Our starting design is a three-helix minibinder, modelled against a bacterial DUF4440 domain-containing protein. The structures and binding effects here are all computed, so they may be mistaken.

The target's sequence: MEKEKEIREIEDLFKKLAIAWDQGDGKAYGLCFTENADYITFQGEHLQGRKEISDTHQKLWEGVLRGSMLEGQIKKIEFLTSEVAVFHGLGVVKLRWQSNAPKKRDSINTNVVVKENGEWKIAAFQNGRIQSPGLMQKIFTLFSK

The starting binder: MLDELIEAADEIKKAARERGGYFNEEIIPEAEKIKRILDDPELTDETIEELSDALEKIAIEMV

The binder's first and third helices meet at the target's Trp97, with Glu7 and Glu11 pairing with arginines nearby. The second helix touches the target's Gln43 and Phe143, while the binder's terminal Val63 rests against Trp21 and Phe42.

We begin with arginine in place of Lys33 and asparagine in place of Glu50, and predicted affinity rises. Position 33 loses its steady contact with the target's Phe143, and position 50 its salt bridge to Lys138. Those losses hardly explain a gain, but both mutations enter the baseline, our best design so far.

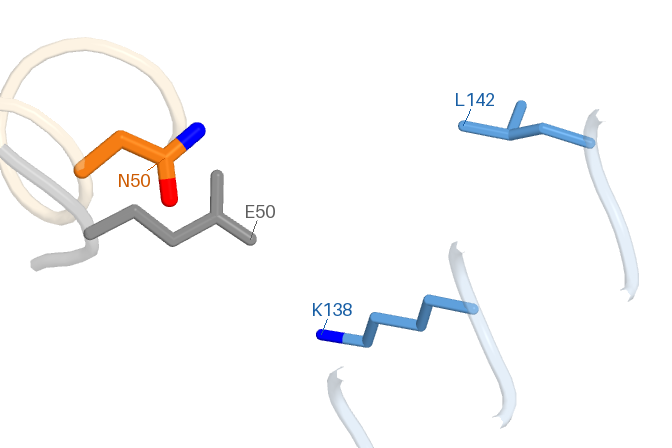
Asparagine replaces Glu50 near Lys138 and Leu142, with the old side chain gray, the new one orange and target residues blue. Only one of the repeated predictions is pictured each time, with dashes for its possible hydrogen bonds; the text follows the consensus of the predictions, so the two can differ.

Glycine in place of Ala8, with proline in place of Ala59, gives a large predicted loss. The alanines lay against the target's Trp97 and Val64, respectively; now the binder cannot be placed reliably. Both replacements tend to destabilize helices, a plausible cause.

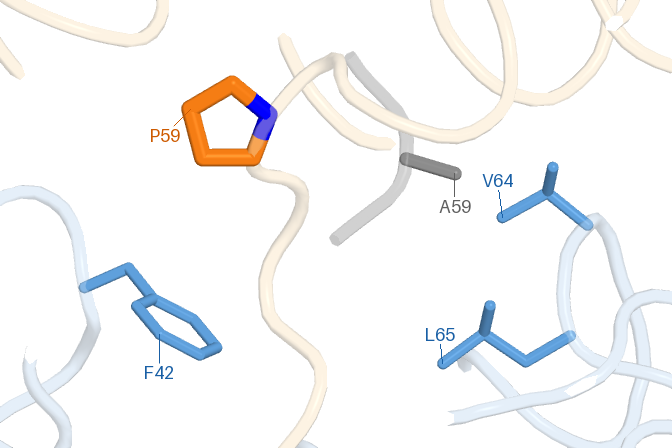
Proline replaces Ala59 near the target's Phe42, Val64 and Leu65, with the variant laid onto the baseline's pose.

With methionine in place of Glu4 and arginine in place of Glu11, predicted affinity falls sharply. Methionine improves on a glancing contact with the target's Trp97. But Glu11 paired with Arg66 and Arg96, and its replacement brings positive charge beside Arg96, probably outweighing that packing.

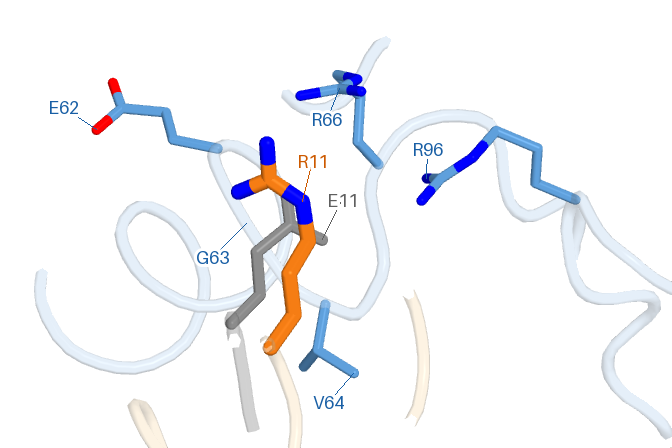
Arginine replaces Glu11 near the target's Val64, Arg66 and Arg96.

Aspartate in place of Ser52 and phenylalanine in place of Leu55 bring a steep predicted loss. Both still touch the target's Trp97, but the backbone hydrogen bond from position 52 disappears. Larger side chains may disturb the fit around that ring.

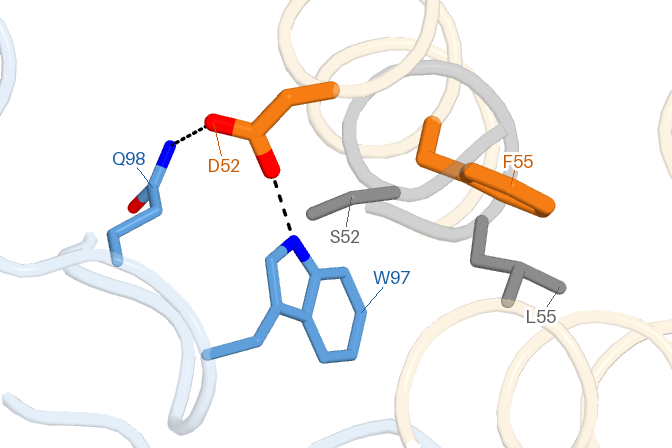
Aspartate and phenylalanine replace Ser52 and Leu55 beside the target's Trp97 and Gln98.

Next come arginine in place of Glu56 and valine in place of Glu61, and predicted affinity falls. Arginine turns a like-charge encounter with the target's Asp106 into a salt bridge, while valine trades the bridge to Arg129 for packing on Gln43. An attractive new charge pair does not guarantee a gain.

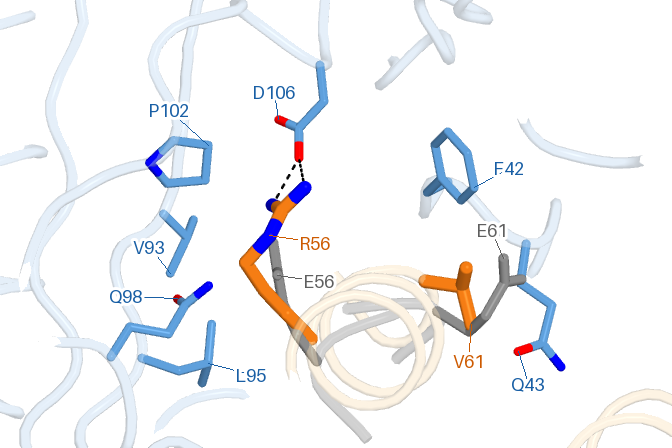
Arginine and valine replace Glu56 and Glu61 near the target's Gln43, Leu95 and Asp106.

Isoleucine in place of Glu11 and tyrosine in place of Val63 make predicted affinity fall a long way, leaving no trustworthy pose. Isoleucine cannot keep the salt bridges to the target's arginines, and tyrosine may be too bulky for valine's spot by Trp21 and Phe42.

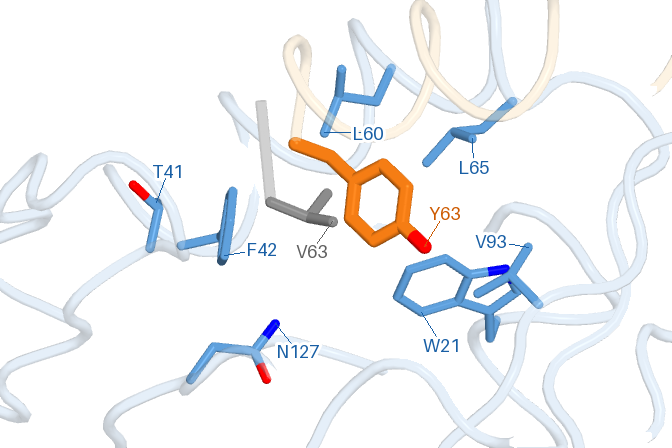
Tyrosine replaces Val63 near the target's Trp21, Phe42 and Asn127.

For tryptophan in place of Glu7 and valine in place of Ala8, the predicted loss is large. Tryptophan exchanges a salt bridge with the target's Arg66 for packing on Arg96, and valine stays against Trp97. The binder's unchanged Glu11 loses its salt bridges too, suggesting that the added bulk disrupts this patch.

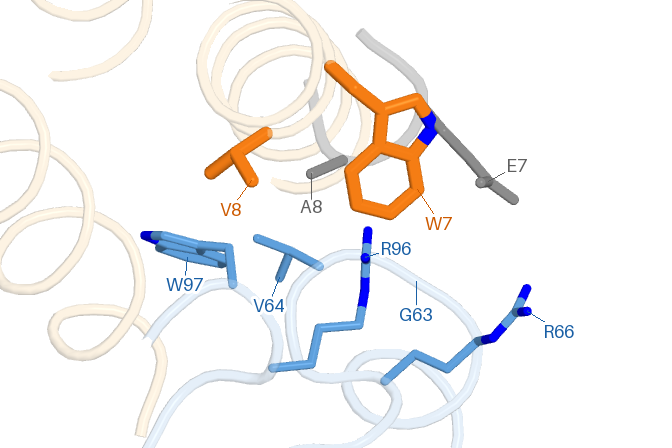
Tryptophan and valine replace Glu7 and Ala8 near the target's Arg66, Arg96 and Trp97.

Put valine in place of Arg19 and leucine in place of Ser52, and predicted affinity falls steeply. Valine touches the target's Thr56 and Lys59 instead of pairing with Glu45. Leucine packs on Trp97 where serine made hydrogen bonds. Greasy contacts seem poor substitutes for these polar ones.

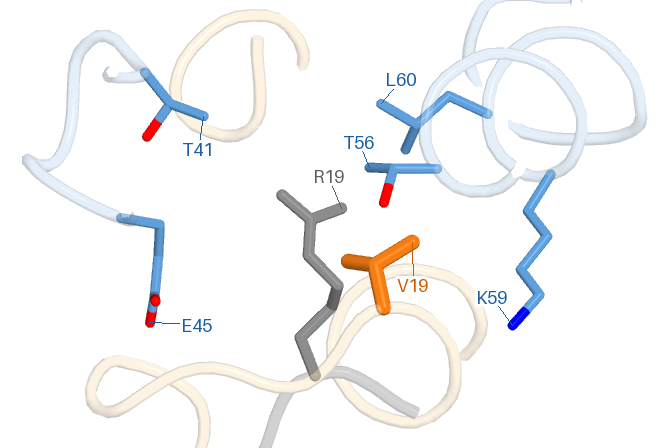
Valine replaces Arg19 near the target's Glu45, Thr56 and Lys59.

Isoleucine in place of Leu5, with lysine in place of Arg19, produces a large predicted loss. Lysine preserves the salt bridge to the target's Glu45, but isoleucine only grazes Trp97, where leucine packed. Shape may matter even between close chemical relatives.

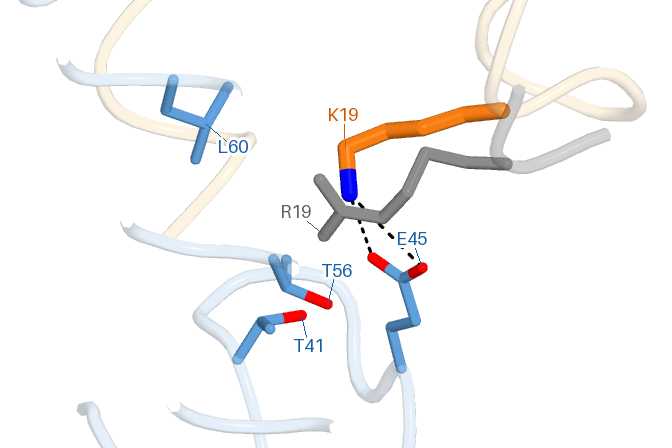
Lysine replaces Arg19 near the target's Thr41 and Glu45.

With glutamate in place of Ala8 and isoleucine in place of Arg19, predicted affinity falls. The glutamate pairs with the target's Arg96, but the binder's Glu11 loses that partner, so the bridge merely moves. Isoleucine, meanwhile, scarcely reaches Glu45 and cannot pair with its charge.

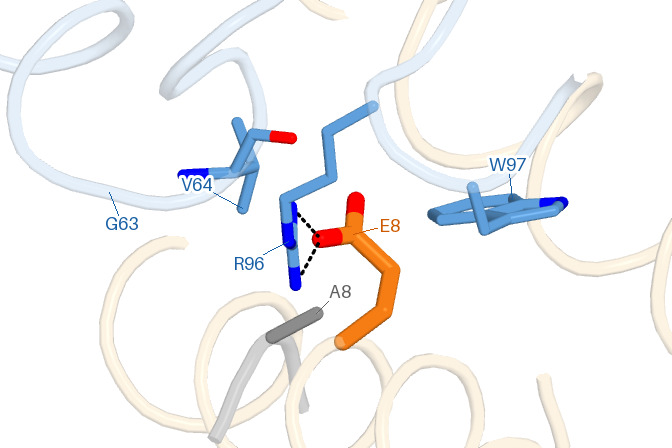
Glutamate replaces Ala8 near the target's Val64, Arg96 and Trp97.

Tyrosine in place of Glu7 and histidine in place of Phe23 leave predicted affinity about level. Tyrosine gives up the bridge to the target's Arg66, while histidine adds hydrogen bonds to the backbone of Gln43 and Glu45, where phenylalanine only packed. The effects may cancel, and we keep the baseline.

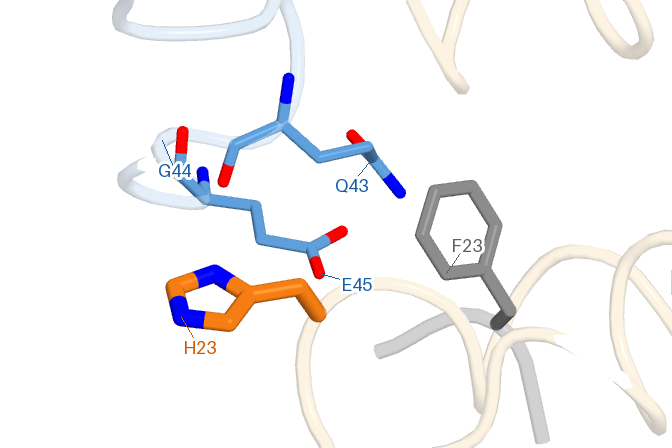
Histidine replaces Phe23 by the target's Gln43, Gly44 and Glu45, with the old binder laid onto the new pose.

Lysine in place of Glu4 and lysine in place of Arg19 give a predicted loss. Lys4 settles against the target's Trp97, which glutamate only brushed, and Lys19 keeps the Glu45 bridge. Farther away, the binder's Val63 loses its backbone bond with Phe42, but the contacts offer no clear cause.

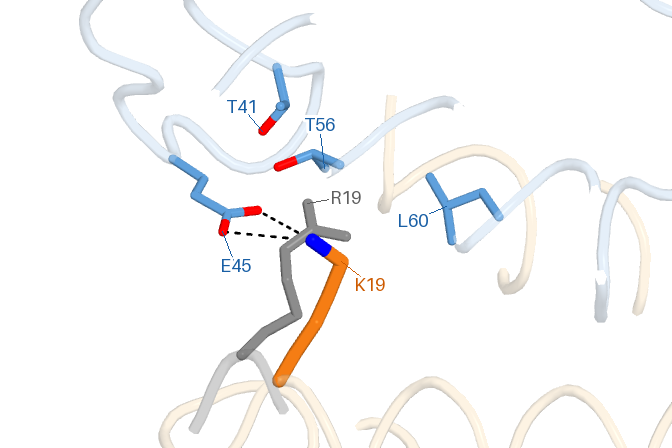
Lysine stands in for Arg19 near the target's Glu45, Thr56 and Leu60.

Now we put tyrosine in place of Ala8 and glutamate in place of Arg19: predicted affinity falls heavily, and no dependable pose emerges. Tyrosine may crowd the target's Trp97, where alanine fitted, and glutamate would face Glu45 with a like charge.

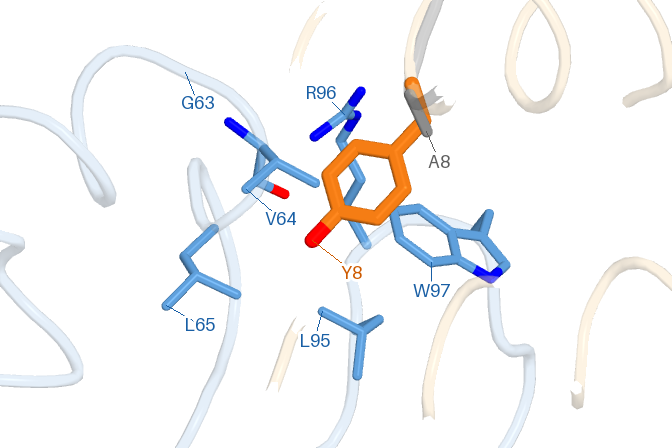
Tyrosine replaces Ala8 near the target's Val64, Arg96 and Trp97, with the variant laid onto the baseline's pose.

Proline in place of Tyr22 and glutamine in place of Glu61 make little difference to predicted affinity. Proline lets go of the target's Gln43, while glutamine packs and hydrogen-bonds there instead of pairing with Arg129. This looks like an even trade, and the baseline stands.

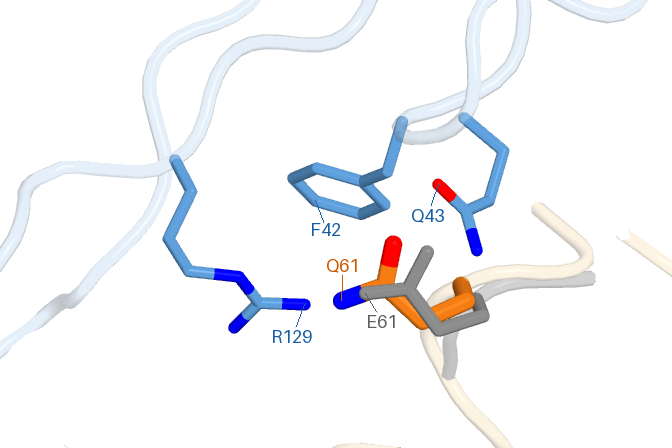
Glutamine replaces Glu61 near the target's Phe42, Gln43 and Arg129.

Alanine in place of Glu56 and leucine in place of Ile60 yield a predicted gain. Alanine removes a negative charge near the target's Asp106, keeps the Leu95 contact and adds Gln98. Leucine stays on Val93 while shifting from Phe42 to Leu95. Less repulsion or a better nonpolar fit could be responsible, and both mutations join the baseline.

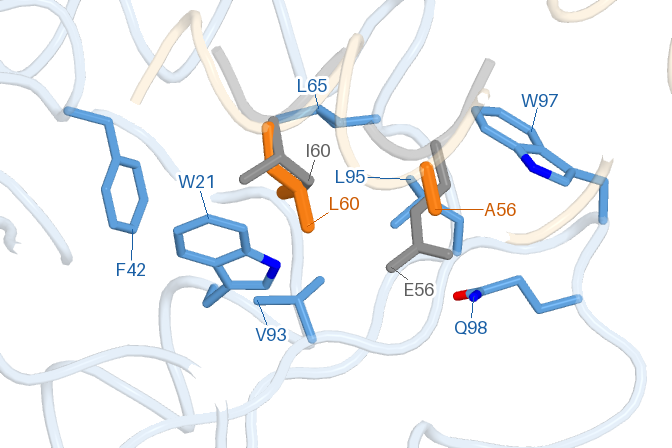
Alanine and leucine replace Glu56 and Ile60 near the target's Val93, Leu95 and Gln98.

On that baseline, with tryptophan in place of Arg33 and lysine in place of Val63, predicted affinity falls. Arg33 by now touches the target's Phe143, and tryptophan extends that packing to Phe140. Lysine keeps valine's aromatic neighbours and pairs with Asp106, but the backbone bonds to Tyr39 and Asn127 give way to one with Phe42. Burying a charge may cost more than these contacts repay.

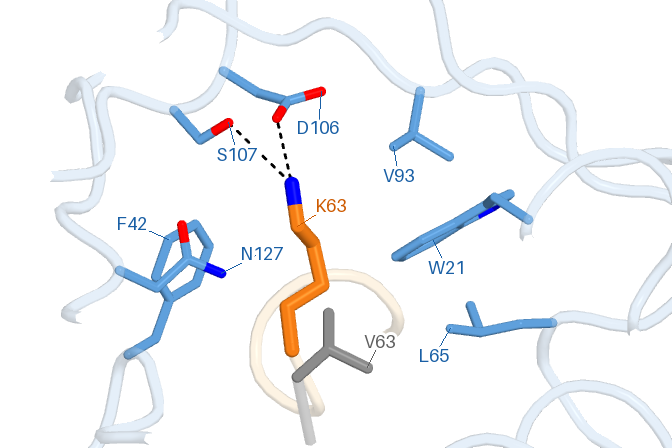
Lysine replaces Val63 near the target's Trp21, Phe42 and Asp106.

The best design overall therefore carries Arg33, Asn50, Ala56 and Leu60, with higher predicted affinity than the start and a confidently modelled interface.

Its sequence: MLDELIEAADEIKKAARERGGYFNEEIIPEAERIKRILDDPELTDETIENLSDALAKIALEMV

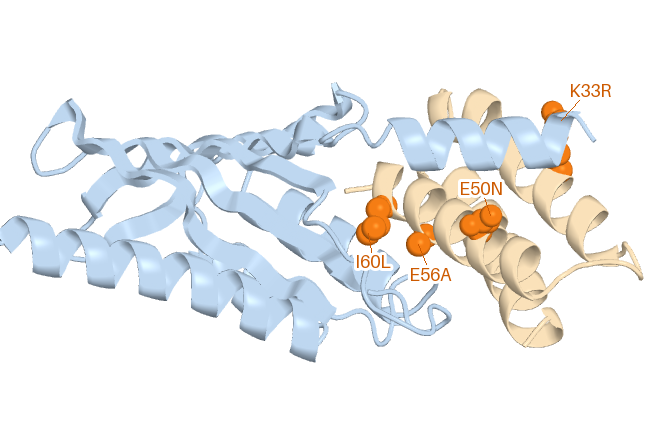
The final complex shows the target in pale blue, the binder in pale orange and side chains that differ from the start as orange spheres.

So what does this target want? Every variant pairs two mutations, so single preferences remain inferences. Around the target's Trp97, the predictions favor a close fit from the binder's Leu5, Leu55 and the small Ala8, Ser52 and Ala59. They favor glutamate at binder position 11, facing Arg66 and Arg96, and arginine at 19, facing Glu45; even lysine there appears only in predicted losses.

At the binder's far end, they favor alanine at 56 together with leucine at 60 against the target's Leu95 and Val93, and a compact valine at 63 by Trp21 and Phe42. Binder positions 7, 22, 23 and 61 look more flexible, at least in the combinations that hold level. The predictions argue against helix breakers and extra bulk around Trp97, against reversing the charges at 11 and 19, and against trusting a new salt bridge without checking what it displaces.